# Mutating a minibinder against the deacetylase BshB1

BshB1 is a bacterial deacetylase involved in making the small thiol bacillithiol. Nothing here is measured for binding: every structure and outcome is a computed prediction.

Target sequence: MKKTDILAISPHPDDVEIGCSGFILKARKNGYESKIVVATNGQSGLYGDSELRKREAIESSRILTGEDPIFLDEIDGLIENNVKLRKKISNVIRMFKPSIVISPYIKDKHPDHIAISSAVRKAIFSARSNIKELESEMHDVPVHIEMIIDPLYSGFANIVLDVSDVWNEKEKVLSIHSSQRAVIDSYKNFEKILSYSFGLIHSEFFSIRKSILKDVNSFF

The starting design, a 63-residue minibinder: MSDLADYIDDPEMAKEVVKAFKLYAEGSSREEARRILERVFPNNRKAFEDLMEFAKEHFGKNQ

Computed backbone of the complex, before any changes:
């Protein structure tokens, strides 16, 4: 079985790149590995097609992690938080045994983001439970954080990560998703202004769900 | 696309712009959003217009 430190779950191609690629890049600089899961190929988006968006996701994942992502083959626009989806996610968690799961934040305007967010929350519970229908050994994920993909919802963040030191690399990764240029340009403009409101140059925004701490040193 | 952050001189201006964008996204508060941006950029009509256009384009309708 291949282990990873961070498992990041993207509803569509570009969601991880927008929401947490800075987190992934900073972690990699410190020797931590990541694996990206992409739930759909983005086939119902306004721009691009599923084949193009899948290639973009593969290319950006190779830059971020050194490996291809895992695709769950869910249908863009029609993701449901059901047992089948939760089993897929739980099995990936058990396979890679991550220390950190990054998933979408529950407050969002996109129904697929909401569906994946809620499915991951339940899949983390199932991954640590003695459920014989699941593959591999049980795994209790010690840290679960949710990325706020849409900066409009940044007011719900309880973690603001300074990503200024990796912004050039993040921008390169974002540029790979050329079929999504309009969405990415909008994100970049809003993100920069929002970061400046915190006295930062570039940021990513998260809501932590769970953290098991070994020591109080994290607070200092 | 213009780098909208170039119009913003300090974090307090940025907070006001973010407030205006969130109000514009609510739909029922768009005139208040406009007044905020006009107040923040009283002597820079281009900044006001560019920021209002960004808000209209990205928050004016559902995606």
């Amino acid at each position: 079985m291949k282990k990873t430190d961070i498992l990041a779950i993207s509803p569509h191609p570009d969601d991880v790149e927008i929401g947490c690629s800075g987190f992934i890049l900073k972690a990699r600089k410190n020797g931590y590995e990541s694996k990206i899961v992409v739930a759909t190929n983005g086939q119902s988006g306004l721009y691009g097609d599923s084949e193009l968006r899948k290639r973009e996701a593969i290319e950006s994942s190779r830059i971020l992690t050194g490996e291809d992502p895992i695709f769950l083959d869910e249908i863009d626009g029609l993701i449901e938080n059901n047992v089948k989806l939760r089993k897929k996610i739980s099995n990936v968690i058990r396979m890679f045994k991550p220390s950190i799961v990054i998933s979408p934040y529950i407050k969002d305007k996109h129904p697929d983001h909401i569906a994946i967010s809620s499915a991951v929350r339940k899949a983390i519970f199932s991954a640590r439970s003695n459920i014989k229908e699941l593959e591999s050994e049980m795994h209790d994920v010690p840290v679960h954080i949710e990325m706020i993909i849409d900066p409009l919802y940044s007011g719900f963040a309880n973690i603001v990560l300074d990503v200024s030191d990796v912004w050039n690399e993040k921008e390169k990764v974002l540029s790979i998703h050329s079929s999504q240029r309009a969405v990415i340009d909008s994100y970049k403009n809003f993100e920069k202004i929002l970061s400046y409101s915190f006295g930062l140059i570039h940021s990513e925004f998260f809501s932590i769900r769970k953290s098991i701490l070994k020591d109080v040193n994290s607070f200092f | 696309m213009s780098d909208l952050a170039d119009y913003i001189d300090d974090p307090e201006m940025a907070k006001e712009v973010v407030k205006a964008f969130k109000l514009y996204a609510e739909g029922s508060s768009r005139e208040e959003a406009r007044r905020i941006l006009e107040r923040v950029f009283p002597n820079n009509r281009k900044a006001f217009e560019d920021l209002m256009e960004f808000a209209k384009e990205h928050f004016g309708k559902n995606q």

The site is a mostly helical stretch of the target from Ser186 to Gly199, together with a neighbouring patch from Pro151 to Gly155. Phe190, Ile193, Leu194, Tyr196 and Leu152 supply its hydrophobic surface. The binder meets it with an N-terminal loop, helix 1 and helix 3. Each design is compared with its parent, the best design up to that point.

## The N-terminal loop and the helical face

The first design carries M1Y, L4F and I8M, all in the loop, and is predicted to bind far worse. In the parent, binder Met1 grazes the target's Asp185 and Asn189, Leu4 rests on Asn189 and hydrogen-bonds to it through the backbone, and Ile8 lies against Ile193 and Tyr196. The mutant has no reliable placement on the target. Two added rings and a flexible methionine may disturb the loop's fit, but their effects cannot be separated.

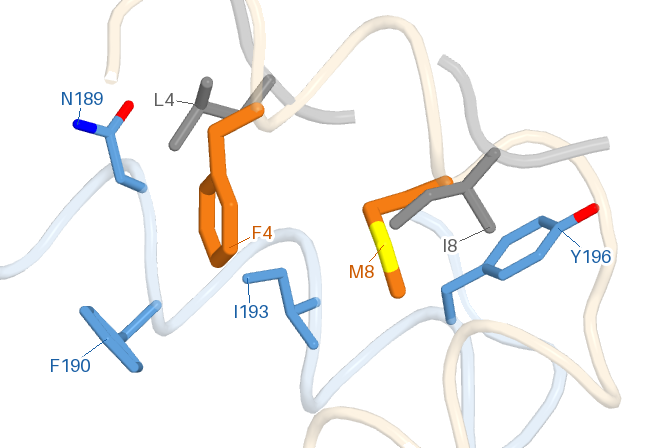
Binder mutations I8M and L4F near Asn189, Phe190, Ile193 and Tyr196, with old side chains gray, new ones orange and target residues blue. The close-ups each come from a single predicted structure, whose polar contacts are dashed; the text goes by what most predictions agree on, which may be fewer bonds.

Combining I8W with F54Q and F59I in helix 3 is expected to reduce affinity sharply. Binder Phe54 normally covers the target's Ser186, Asn189 and Phe190, while Phe59 meets Leu152 and Phe190. Both rings around Phe190 are removed just as a bulky indole replaces Ile8. Lost packing and crowding could each explain why the complex becomes uncertain.

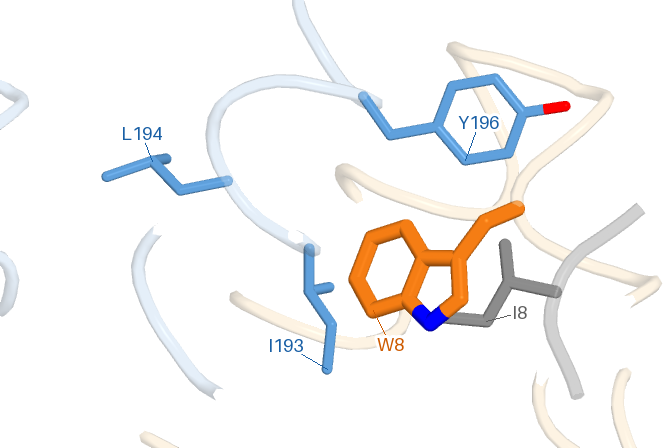
I8W overlaid on the parent's pose, beside target Ile193, Leu194 and Tyr196.

With A14V, F21Y and K22Q in helix 1, the design is a much poorer predicted binder. The parent's Ala14 sits against target Tyr196 and Ser197, Phe21 against Phe190 and Ile193, and Lys22 against Leu152. No dependable pose remains to inspect. Valine may be too wide for the alanine's place, and tyrosine brings a hydroxyl to a nonpolar contact.

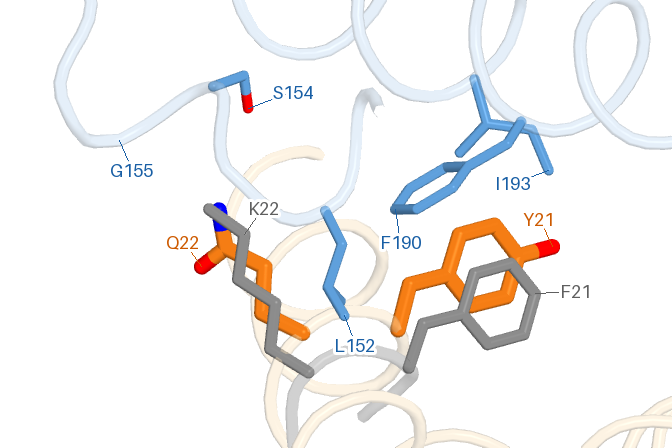
F21Y and K22Q on the parent's pose, with target Leu152, Ser154, Phe190 and Ile193.

P11R and V17S, also in helix 1, are predicted to impair binding severely. Binder Pro11 starts the helix against target Tyr196 and Ser197, and Val17 touches Ile193. The mutant cannot be positioned with confidence. Serine gives up a hydrophobic contact and is a weak helix former, though this pair alone cannot show which mutation matters.

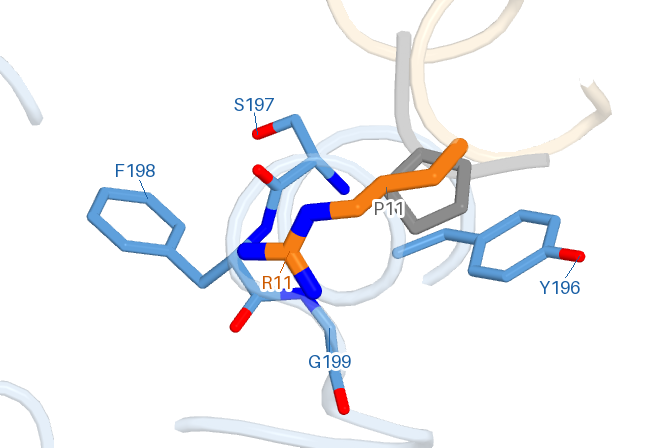
P11R superimposed on the parent's pose, near target Tyr196, Ser197, Phe198 and Gly199.

The design with I8L, F54Y and H58T is far inferior by the score. It changes the loop's contact with target Ile193 and Tyr196 along with both helix 3 residues on Ser186, to which binder His58 makes a hydrogen bond. Although the first two substitutions look conservative, the binding mode is no longer well defined.

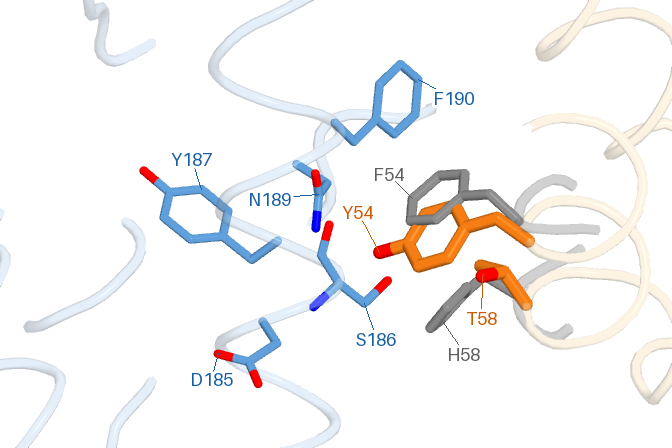
F54Y and H58T placed on the parent's pose, with target Ser186, Asn189 and Phe190.

Pairing I8L with A25V in helix 1 is also predicted to bind much worse, and leaves no trustworthy pose. Binder Ala25 lies against target Leu152, where valine might crowd. Every Ile8 replacement so far accompanies a large loss, suggesting that its branched shape suits Ile193 and Tyr196, but none is tested alone.

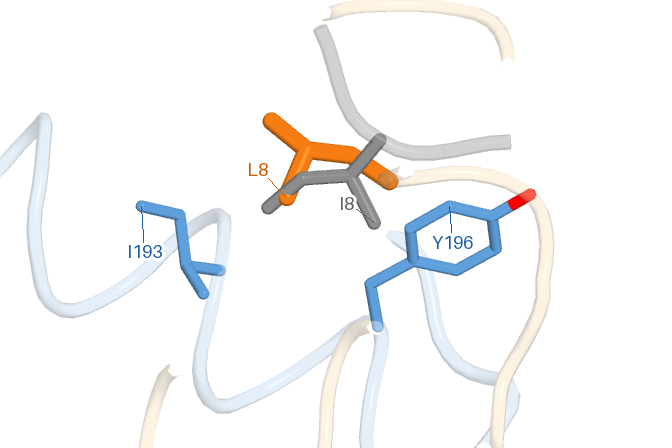
I8L overlaid on the parent's pose, next to target Ile193 and Tyr196.

M1F, D9S and F21S together are expected to reduce affinity greatly. The complex is again unresolved. Binder Met1 is peripheral, and Asp9 bonds to target Tyr196 through its backbone, which serine could in principle also do. The likeliest cost is therefore the loss of Phe21, whose cover over Phe190 and Ile193 a small polar residue cannot supply.

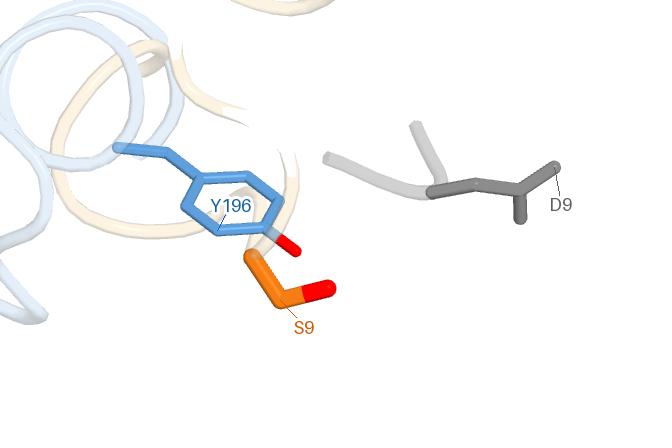
D9S on the parent's pose, beside target Tyr196.

## Helices 1 and 3 around Phe190 and Ser197

A14L, K15Y and F54S make a far poorer predicted binder. In the parent, Ala14 and Lys15 both touch the target's Ser197. The mutant adds bulk there while stripping the ring that lies on Phe190. Either change might account for the lack of a credible pose.

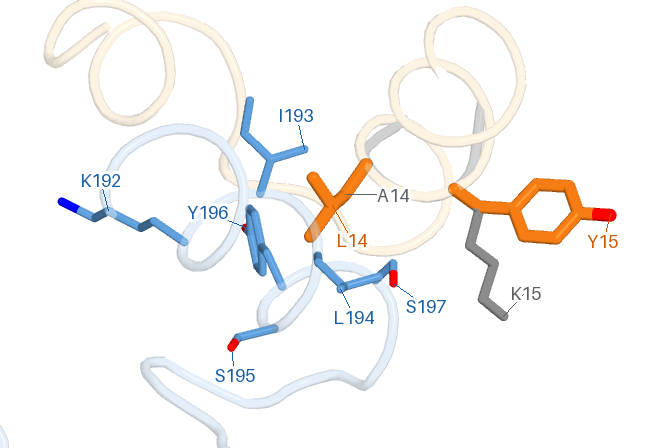
A14L and K15Y superimposed on the parent's pose, with target Ile193, Leu194, Tyr196 and Ser197.

The combination of P11Q, V18F and F59K is predicted to impair binding heavily. Binder Val18 nestles among target Phe190, Ile193 and Leu194, a space that may not admit a ring. Lysine puts a charge where Phe59 meets Leu152 and Phe190, and glutamine removes proline's rigidity at the start of helix 1. The new contacts are too uncertain to read.

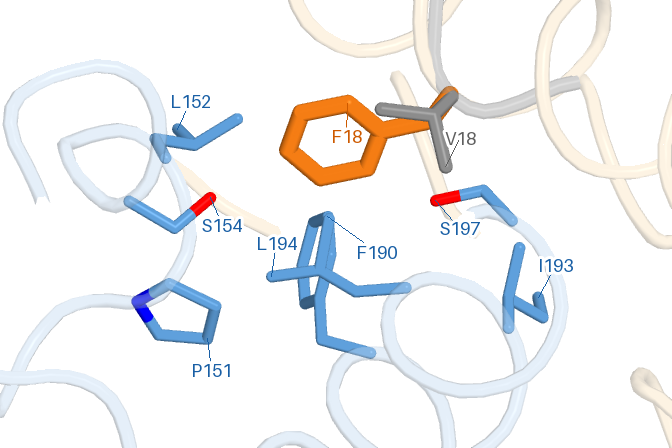
V18F among target Leu152, Phe190, Ile193 and Leu194.

With D10E, F21M and F59M, the design is predicted to bind worse. This time the pose holds. Binder Glu10 only brushes target Tyr196, losing the backbone hydrogen bond of Asp10. Met21 keeps Phe190 but loses Ile193, whereas Met59 retains both Leu152 and Phe190. Methionine seems to preserve the hydrophobic character without spanning as much surface as the ring of Phe21.

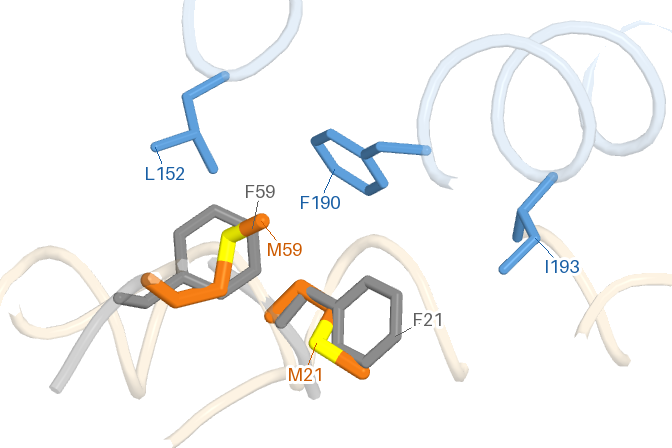
F59M and F21M with target Leu152, Phe190 and Ile193.

## The edges of the site, at Ser154 and Gly199

S2P in the loop and K22R in helix 1 are expected to enhance affinity. Binder Pro2, like the serine before it, only skims target Asn189. Arg22 exchanges lysine's packing on Leu152 for a hydrogen bond to Ser154, a hydroxyl that suits the long reach and multiple donors of arginine. That bond is the visible gain, although proline may also stiffen the loop. Both mutations pass into the new parent.

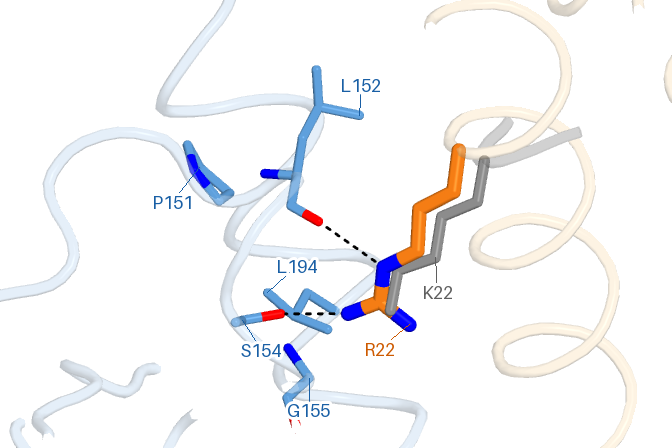
K22R near target Pro151, Leu152, Ser154 and Gly155.

Adding D10S, P11R and H58T gives a design that is superior by the score. Binder Asp10 has only slight contact with target Tyr196 in this parent, and Ser10 restores the backbone hydrogen bond. Where Pro11 touches Tyr196 and Ser197, Arg11 stretches across Tyr196, Phe198 and Gly199 and bonds to the Ser197 backbone. Thr58 loses histidine's bond to Ser186 and hardly reaches it.

The gains around Tyr196 plausibly outweigh that loss, and all three mutations are kept. P11R and H58T are evidently acceptable here, which shifts suspicion in their earlier designs toward partner mutations such as V17S.

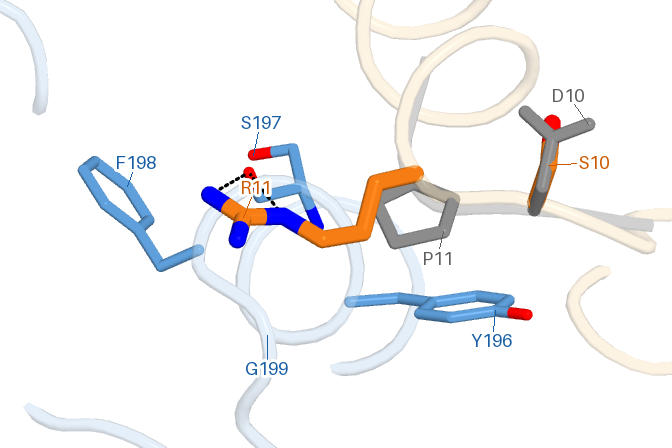
P11R and D10S beside target Tyr196, Ser197, Phe198 and Gly199.

## The hydrophobic centre and Ser186

V18T, F59I and N62D are predicted to bind far worse than this parent, with no settled pose. Threonine matches the size of binder Val18 but brings a hydroxyl toward target Phe190, Ile193 and Leu194. Isoleucine removes the ring of Phe59, which now contacts only Phe190. Asn62, in the tail, scarcely touches target Lys109, and any attraction for the new aspartate does not compensate.

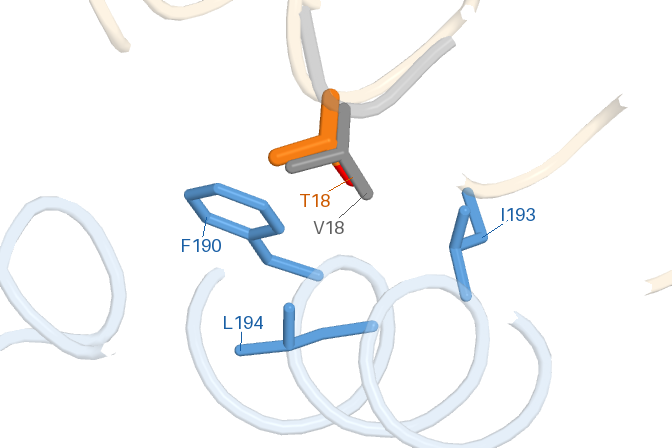
V18T on the parent's pose, facing target Phe190, Ile193 and Leu194.

A large drop in affinity is expected for L4Q, A25G and F54L. The parent's Leu4 lies on target Asn189, Ala25 on Leu152, and Phe54 across Ser186, Asn189 and Phe190. The mutant has no convincing placement. Glycine removes a methyl contact and may loosen helix 1, leucine lacks the flat face of a ring, and glutamine makes the loop more polar.

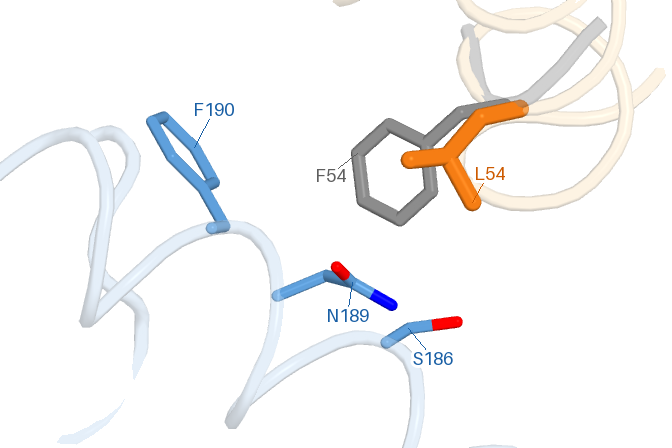
F54L overlaid on the parent's pose, with target Ser186, Asn189 and Phe190.

The design bearing A14M, F21M and F54Y is a much poorer predicted binder, and its pose is indeterminate. F21M, which earlier lost contact with target Ile193, now comes with a long side chain where binder Ala14 meets Tyr196 and Ser197. Valine, leucine and methionine at position 14 all accompany large losses, consistent with a tight space, though other mutations are always present.

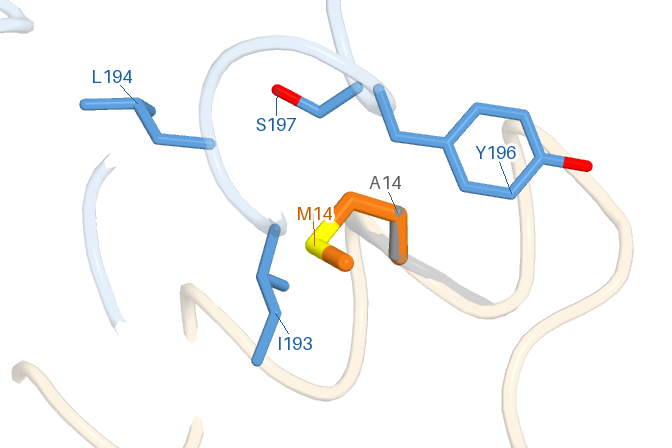
A14M superimposed on the parent's pose, near target Ile193, Leu194, Tyr196 and Ser197.

M13Q, S29K and F54Y are predicted to improve binding. Neither binder position 13, in helix 1, nor 29, in a loop, holds a lasting target contact before or after. Tyr54 still packs against target Ser186 and Asn189 and gains hydrogen bonds to both the side chain and backbone of Ser186. It gives up Phe190, and binder Val18 loses Ile193.

A hydroxyl appears to suit this polar end of the site, although the other two mutations could help indirectly. The earlier losses with F54Y then probably reflect its companions or the different background. This design becomes the parent.

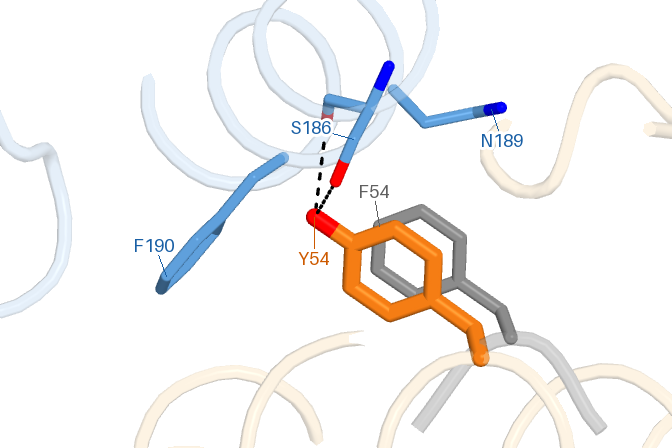
F54Y with target Ser186, Asn189 and Phe190.

## Lys192 and the start of helix 1

With D3L, R11T and K15T, the design is far inferior by the score. Leucine cannot make the salt bridge between binder Asp3 and target Lys192. Threonine is probably too short to reproduce the reach of Arg11 over Tyr196 to Gly199, and it also shortens the residue that touches Ser197 from position 15. No reliable pose emerges, and the parent stands.

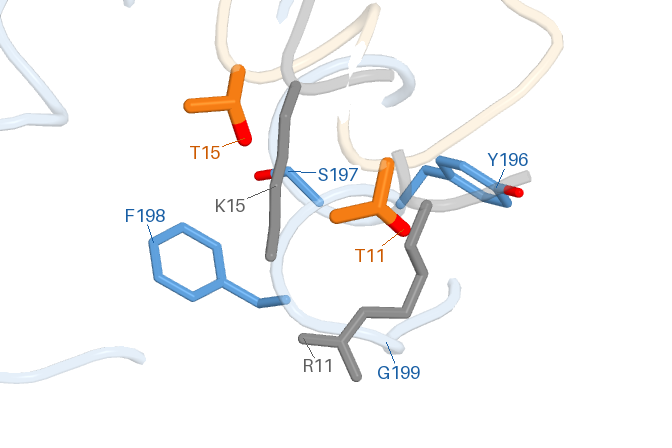
R11T and K15T near target Tyr196, Ser197, Phe198 and Gly199.

## The assembled interface

The best design carries S2P, D10S, P11R, M13Q, K22R, S29K, F54Y and H58T. It is predicted to bind far better than the start, with a confidently modelled interface. In this complex, binder Pro2 makes a backbone hydrogen bond to target Asn189, Thr58 bonds to Ser186, and Arg22 touches Leu152 as well as bonding to Ser154.

Final sequence: MPDLADYIDSREQAKEVVKAFRLYAEGSKREEARRILERVFPNNRKAFEDLMEYAKETFGKNQ

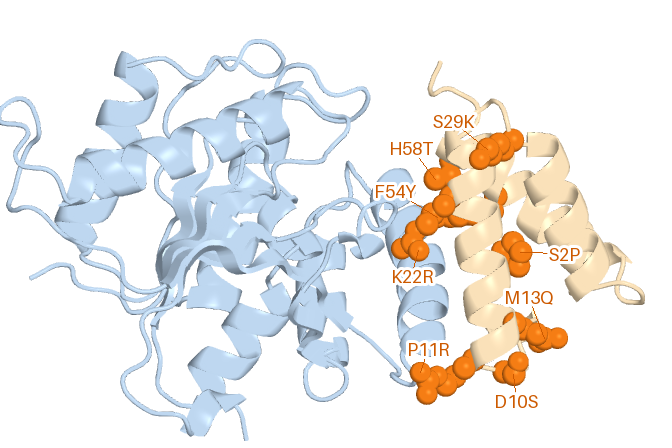
The whole final complex, with the target pale blue, the binder pale orange and side chains that differ from the start as orange spheres.

The predictions favor a hydrophobic centre of closely matched shapes: binder Ile8, Val17, Val18, Phe21 and Phe59 over the target's Phe190, Ile193, Leu194 and Tyr196. Alanine at 14 and 25 appears to let helix 1 sit close. The loop holds Asn189 and Tyr196 through backbone hydrogen bonds and Lys192 through the acidic Asp3.

At the rim, they favor side chains that reach polar partners: Arg22 to Ser154, Arg11 to the Ser197 backbone, and Tyr54 to Ser186. They disfavor polar or charged residues in the centre, extra bulk at 8, 14, 18 or 25, and loss of the rings at 21, 54 and 59. Because every design combines mutations, these preferences for individual positions remain inferences.